# Side-chain requirements of a nanobody interface with a ribonuclease P protein

The starting design is a 115-residue nanobody, modelled against a largely helical surface of the ribonuclease P protein component from Cytophagales. All structures and binding outcomes described here come from computation, and none has been measured.

Target sequence: MFNFPVSERLKSKKIIKQLFSKGKDEFVFPLKVKFILHQTPSSVPPQVLFTVPKRNFKHAVDRNAIKRLLKEAYRLNKHLLKDKAGNYKIATIGFVYIAKEKLPFERIQRKTILIFERFNEKTS

Starting binder: QVQLVESGGGLVQAGGSLRLSCAASGFTTPIPLMAWYRQAPGKEREWVAAIFVTTGITKYADSVKGRFTISRDNAKNTVYLQMNSLKPEDTAVYYCYVIDDRTYWGQGTQVTVSA

The predicted pose of the binder on its target:
């Protein structure tokens, strides 16, 4: 069972601005991802933001449905972000969904895993 | 047709070892991750170990670190779970897990560790 509590959801406007202005980039369609590393690995899980652009999905119901898929893919796989000591090297993650249609969950999950592989390469 | 074929389960005494195998076939796209999950009676299915296929990076649940090793044979598209120093708490059905454009689960193989 994989928890994803509200405390792991990135809400601070200041931190969001830092993430998008100076965060590192990864891209695996349909995901554009920004992230910031801890200076030292931490037992605190990453703070995570999920964005679905209004220009691609005009109805909030559709944006919320896609956000649920992004959150579920993250929730089921975020354990892959722990290092050998059980700590997290990534402090902050922002996911931006850039496809213009709702993709199936398994495709979103596959691309989330590929992003996580790249995170593990960059932090090793 | 996509198939996952698990083998290697059985009954073993505490402190013993088993090696599970999962042969994956019928995939048309590169597999990003292969993993093992387990489910004990009355409990939720839990993740055990994973291997990122391209880089070979491995990850382990805290409860199995140092005792279990996941590995992969690239030529056969087969993933293994070497389980050493087995404990009664490791008793579960072990499932092979592959994600591609769909999620695939094996049928499961029973591992029973007696005291």
């Amino acid at each position: 069972m994989f928890n994803f509590p509200v405390s792991e959801r990135l809400k601070s406007k200041k931190i969001i601005k830092q993430l998008f202005s100076k965060g590192k980039d990864e891209f695996v369609f349909p995901l554009k991802v920004k992230f910031i590393l801890h200076q030292t690995p931490s037992s605190v899980p990453p703070q995570v933001l999920f964005t679905v652009p209004k220009r691609n999905f005009k109805h909030a119901v559709d944006r919320n449905a896609i956000k649920r898929l992004l959150k579920e893919a993250y929730r089921l796989n975020k354990h892959l972000l722990k290092d050998k000591a059980g700590n997290y090297k990534i402090a902050t993650i922002g996911f931006v969904y850039i496809a213009k249609e709702k993709l199936p969950f398994e495709r979103i999950q596959r691309k989330t895993i590929l992003i996580f592989e790249r995170f593990n390469e960059k932090t090793s | 047709q996509v198939q996952l074929v698990e083998s290697g389960g059985g009954l073993v005494q505490a402190g013993g070892s088993l090696r599970l195998s999962c042969a994956a076939s019928g995939f048309t796209t590169p597999i990003p991750l292969m993993a093992w999950y387990r489910q004990a009676p009355g409990k939720e299915r839990e993740w055990v170990a994973a291997i990122f296929v391209t880089t070979g990076i491995t990850k382990y649940a805290d409860s199995v670190k140092g005792r279990f090793t996941i590995s992969r044979d690239n030529a056969k598209n087969t993933v293994y779970l070497q389980m050493n120093s087995l404990k009664p708490e490791d008793t579960a059905v072990y499932y092979c897990y592959v994600i591609d454009d769909r999620t695939y689960w094996g049928q499961g193989t029973q591992v029973t560790v007696s005291a």

Residues are numbered sequentially along each chain, not by an antibody convention. The binder's Pro32, Leu33, Phe52 and Ile99 cover a hydrophobic patch formed by the target's Leu80, Ile113, Leu114 and Phe116. On one side, binder Pro30 and Asp100 engage target Arg110. On the other, the CDR2 residues Thr55, Ile57 and Lys59 meet target Glu117, Asn120, Glu121 and Lys82. Each trial mutates the reference, the best design so far, which is initially this nanobody.

## 1. P32I

The P32I variant, modelled in complex with the target, appears to be a stronger binder. In CDR1, proline packs against target Arg110 and Leu114, and isoleucine extends this contact to Ile113. Nearby, the binder's Asp100 backbone and Thr103 gain hydrogen bonds to target Arg110 and Gln109, respectively, while binder Ile99 leaves Gln109. A branched aliphatic residue may suit this nonpolar surface better than proline's constrained ring. The variant becomes the reference.

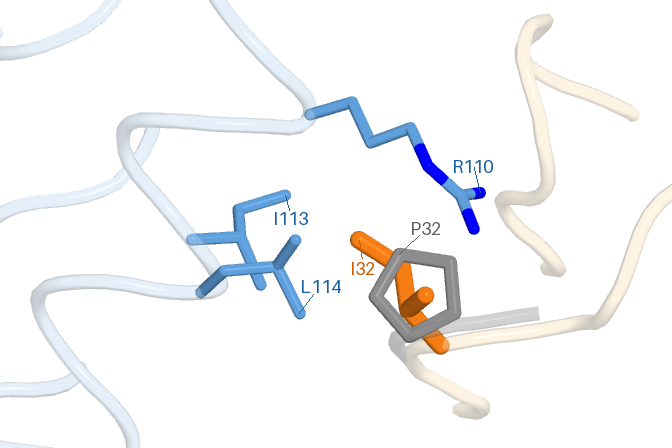
P32I beside target Arg110, Ile113 and Leu114, with the old side chain gray, the new one orange and target residues blue. These views use one predicted model apiece and draw its polar contacts as dashes; some don't hold up in repeat predictions, and the text doesn't count them.

## 2. K59S

The K59S variant is predicted to bind the target far worse. The CDR2 lysine packs against target Leu80 and Asn120 and hydrogen-bonds to Asn120 and the Lys82 backbone. Serine, probably too short to span these sites, only grazes the target. Binder Trp47 gains contact with Leu80, but binder Ile99 loses target Ile113. Lysine is retained.

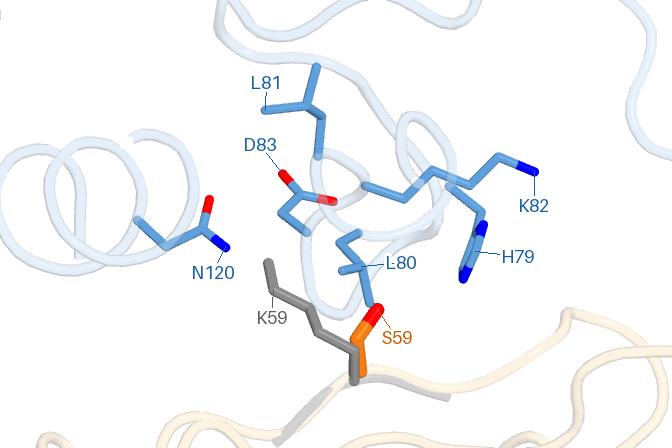
K59S with target His79 to Asp83 and Asn120.

## 3. I57L

Following I57L, the modelled complex is less stable. Isoleucine in CDR2 rests against target Asn120 and Glu121, whereas leucine meets only Asn120. The two residues are isomers, so the position of the branch seems to matter. Isoleucine stays.

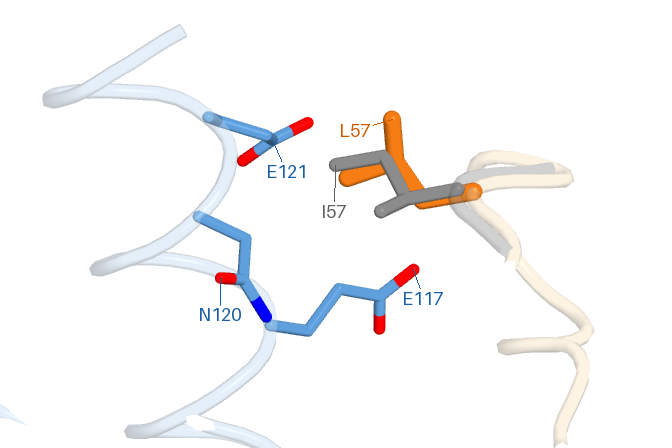
I57L with target Glu117, Asn120 and Glu121.

## 4. Y97D

Against the target, the Y97D variant is predicted to perform far worse than the reference. The tyrosine, at the base of CDR3, only brushes target Gln109, and the aspartate variant cannot be placed with confidence. So marginal a contact does not explain the result, although a charge here might disturb the loop's support. The mutation is rejected.

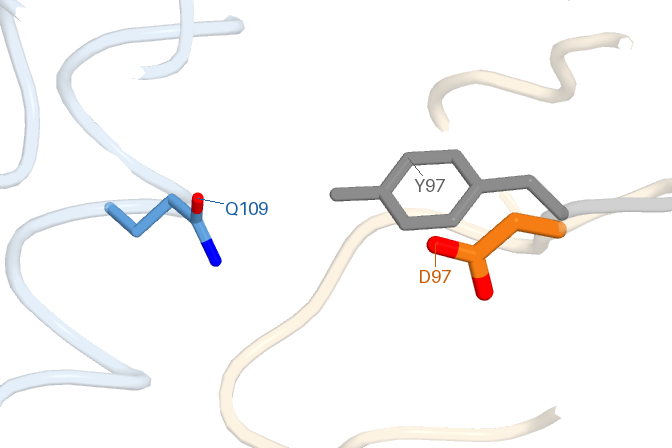
Y97D near target Gln109, with the variant superimposed on the reference pose.

## 5. I99H

In predicted binding, the I99H variant falls far short of the reference. The CDR3 isoleucine packs against target Ile113. Histidine keeps that contact, reaches Arg110 and Gln109, and hydrogen-bonds to the latter, but binder Leu33 loses target Leu80. A polar ring may fit the hydrophobic patch poorly despite touching more of the target. Isoleucine is kept.

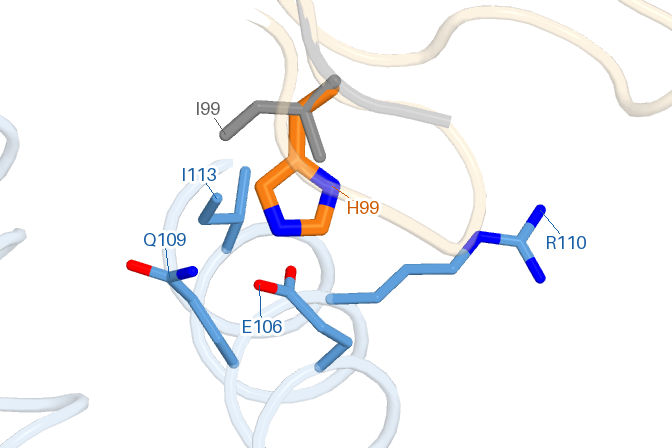
I99H with target Glu106, Gln109, Arg110 and Ile113.

## 6. I57Q

When I57Q is introduced, the computed complex is much weaker. Glutamine trades isoleucine's packing on target Asn120 and Glu121 for a hydrogen bond to Asn120. Binder Lys59 loses its hold on that asparagine, and binder Phe52 loses target Phe116. Together with I57L, this suggests that isoleucine's shape matters, and that a polar replacement also unsettles its neighbors. The reference stands.

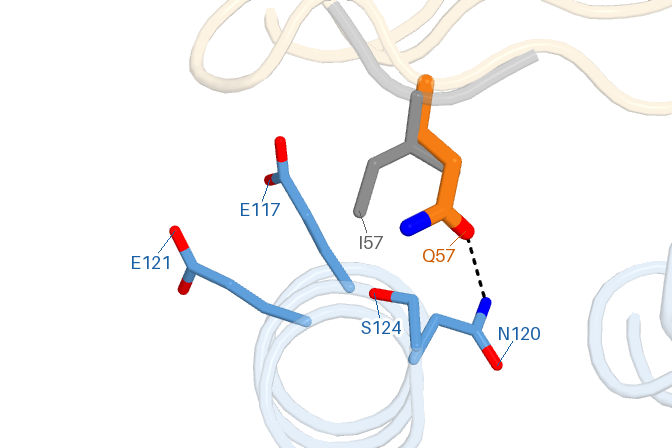
I57Q with target Glu117, Asn120, Glu121 and Ser124.

## 7. K59Y

Modelled with the target, the K59Y variant looks a far weaker binder. No reliable pose emerges to compare with lysine's contacts to target Leu80, Lys82 and Asn120. Since both a small residue and a bulky one fare badly, the site probably needs lysine's flexible reach and terminal amine. Lysine remains.

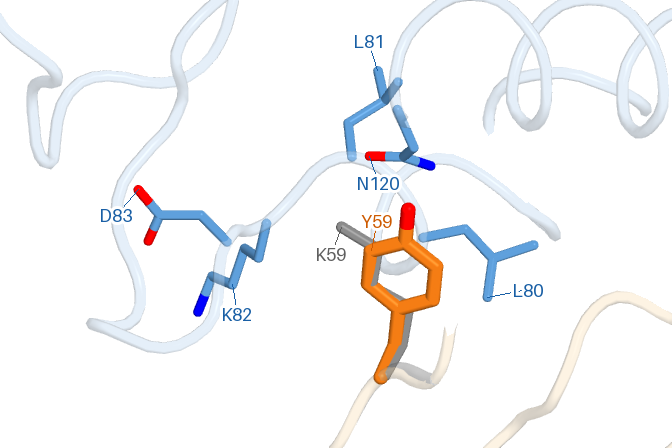
K59Y superimposed on the reference pose, beside target Leu80 to Asp83 and Asn120.

## 8. F52L

The F52L variant is expected to bind far worse. The CDR2 phenylalanine lies against target Leu80, Ile113, Phe116 and Glu117, and with leucine the binding mode becomes uncertain. Hydrophobicity alone seems insufficient, perhaps because only the broad ring bridges these residues. The mutation is discarded.

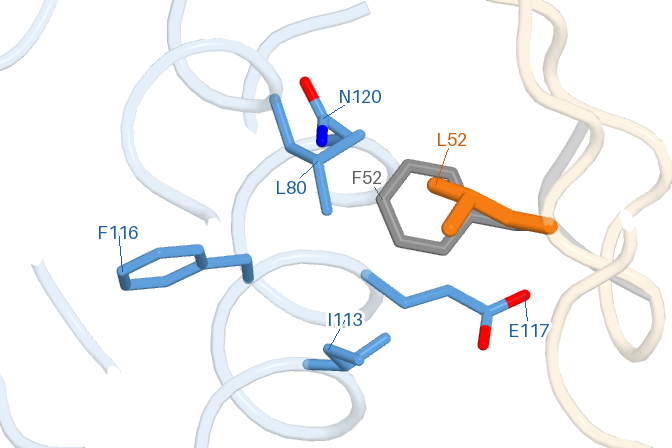
F52L with target Leu80, Ile113, Phe116, Glu117 and Asn120.

## 9. T54R

Following T54R, the predicted complex is more stable. The CDR2 threonine scarcely reaches target Glu117. Arginine packs against it, adds a backbone hydrogen bond to it, and forms salt bridges with Glu117 and Glu121, despite the like charge of nearby target Arg118. Closer engagement of this helix plausibly explains the gain, though the role of charge is not isolated. This variant, which also carries P32I, is the new reference.

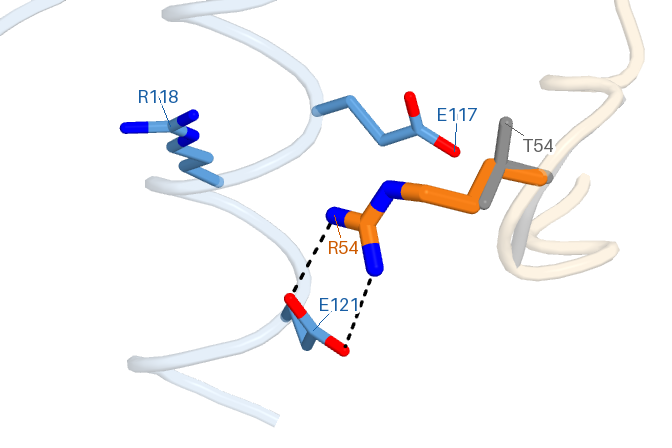
T54R with target Glu117, Arg118 and Glu121.

## 10. T103S

Against the target, the T103S variant is predicted to perform on par with the reference. The CDR3 threonine hydrogen-bonds to target Gln109, while serine makes only glancing contact. That bond apparently contributes little, and threonine is left in place.

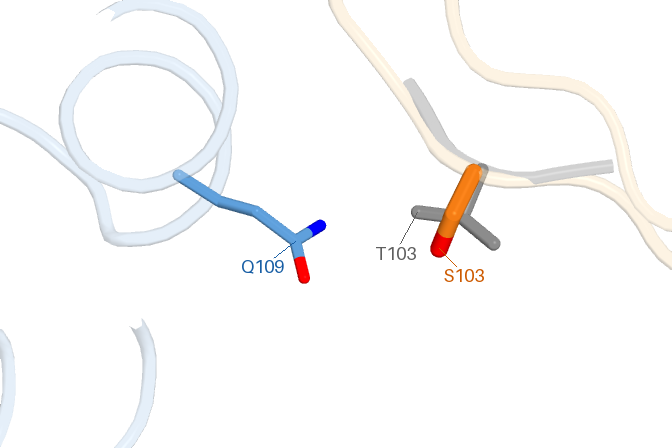
T103S beside target Gln109.

## 11. D100S

The computed binding of the D100S variant surpasses that of the reference. Both residues hydrogen-bond to target Arg110 through the backbone, so the differences lie elsewhere in CDR3. Binder Arg102 now packs against target Glu106, and binder Thr103 hydrogen-bonds to it through backbone and side chain, while binder Asp101 loses a salt bridge to Arg110. Removing a negative charge may let the loop settle nearer Glu106. D100S joins the reference.

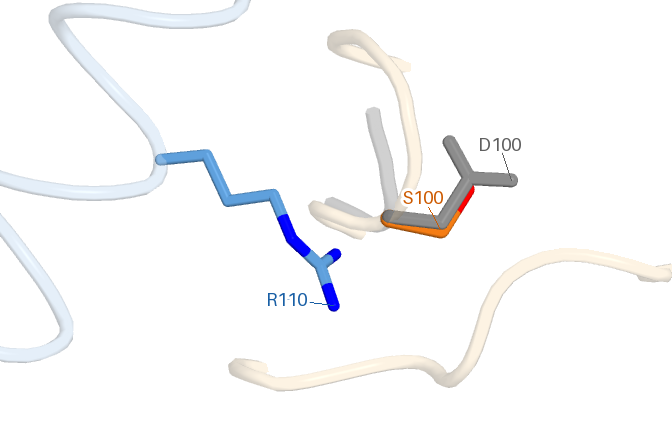
D100S beside target Arg110.

## 12. D101E

With D101E, the modelled complex is essentially no different. Aspartate and glutamate both sit at the fringe of target Glu106 and Arg110, so the longer CDR3 side chain finds no new partner. Aspartate stays.

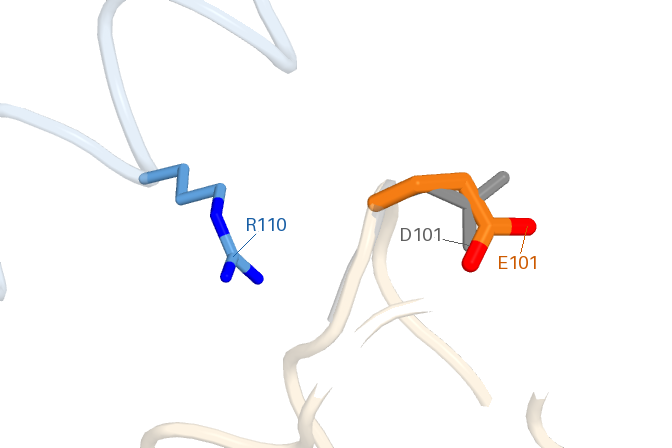
D101E beside target Arg110.

## 13. Y97S

The Y97S variant, modelled with the target, seems about as good a binder as the reference. Tyrosine's faint contact with target Gln109 disappears. Binder Lys65 gains packing on target Lys84, and binder Thr103 loses a hydrogen bond to target Glu106. The ring thus appears dispensable, which points to aspartate itself as the problem in Y97D, although that trial used an earlier reference. Tyrosine is retained.

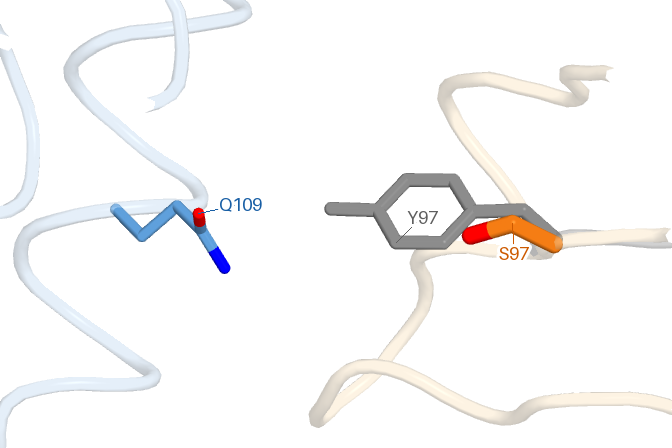
Y97S near target Gln109.

## 14. I32V

The I32V variant is predicted to bind about as well as the reference. Valine keeps the packing on target Arg110 and Leu114 but not on Ile113. The benefit of P32I may therefore come from replacing proline with a branched residue, more than from reaching Ile113. The reference keeps isoleucine.

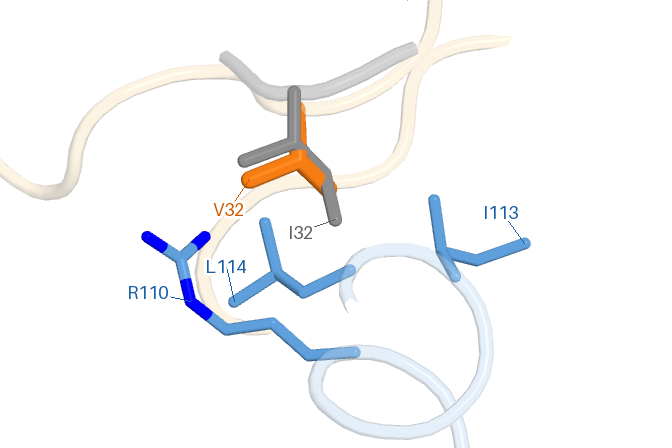
I32V with target Arg110, Ile113 and Leu114.

## 15. P30S

Following P30S, the computed complex is about equally stable. Serine preserves this CDR1 position's backbone hydrogen bond to target Arg110 and adds another through its hydroxyl. The new bond brings no evident gain, perhaps because water competes for it. Proline remains.

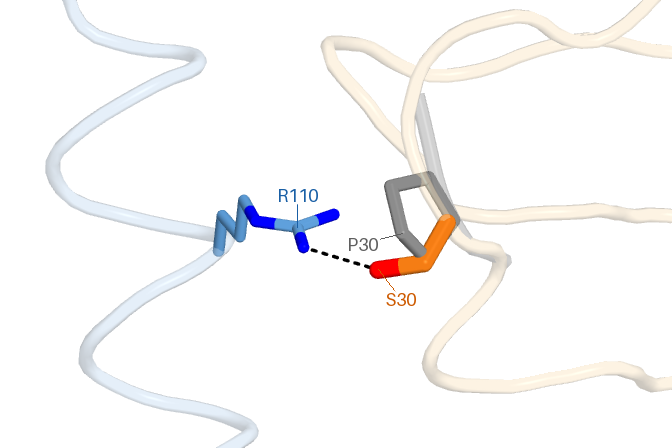
P30S beside target Arg110.

## 16. R54Y

Against the target, the R54Y variant is expected to roughly match the reference. Tyrosine gives up the salt bridges to target Glu117 and Glu121, keeps the backbone hydrogen bond to Glu117, and packs against Leu114. Positive charge is apparently not essential here: either the shared backbone bond matters most, or the new packing compensates. Arginine is kept.

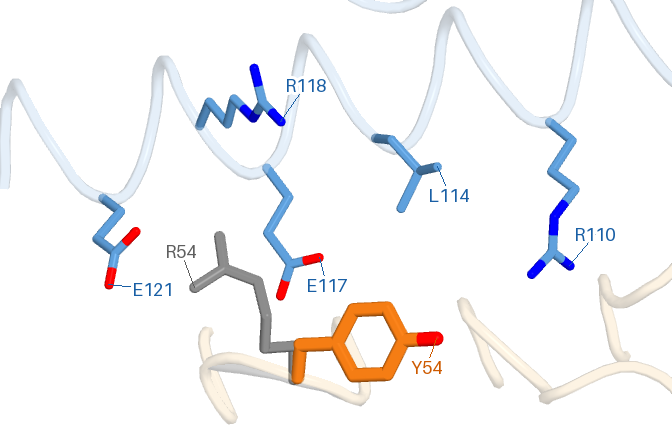
R54Y with target Arg110, Leu114, Glu117, Arg118 and Glu121.

## The resulting design and what the target requires

The best design combines P32I, T54R and D100S. It is predicted to bind far better than the starting nanobody, with a confidently modelled interface.

Final binder: QVQLVESGGGLVQAGGSLRLSCAASGFTTPIILMAWYRQAPGKEREWVAAIFVRTGITKYADSVKGRFTISRDNAKNTVYLQMNSLKPEDTAVYYCYVISDRTYWGQGTQVTVSA

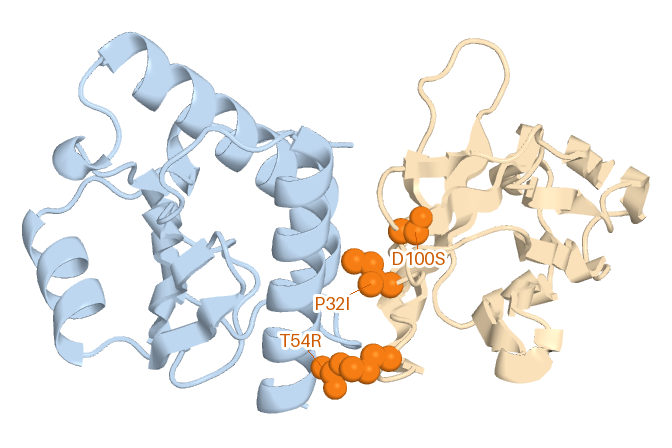
The final complex, with the target pale blue, the binder pale orange and the side chains that differ from the start as orange spheres.

The predictions favor a binder that covers the target's hydrophobic patch with Phe52 and Ile99, supported by isoleucine or valine at position 32. Beside that patch, they favor binder Ile57 against target Asn120 and Glu121, and binder Lys59 spanning target Leu80, the Lys82 backbone and Asn120. Binder position 54 does well with a large residue, arginine or tyrosine, whose backbone engages target Glu117. Serine is preferred to aspartate at binder position 100, where the loop approaches target Glu106.

Binder positions 30, 101 and 103 tolerate the modest substitutions tried, and position 97 accepts serine. The changes that the predictions disfavor are leucine at 52 or 57, polar residues in place of Ile57 or Ile99, a short or aromatic residue at 59, and aspartate at 97. On this surface, an added hydrogen bond appears to be a poor exchange for well-fitted packing.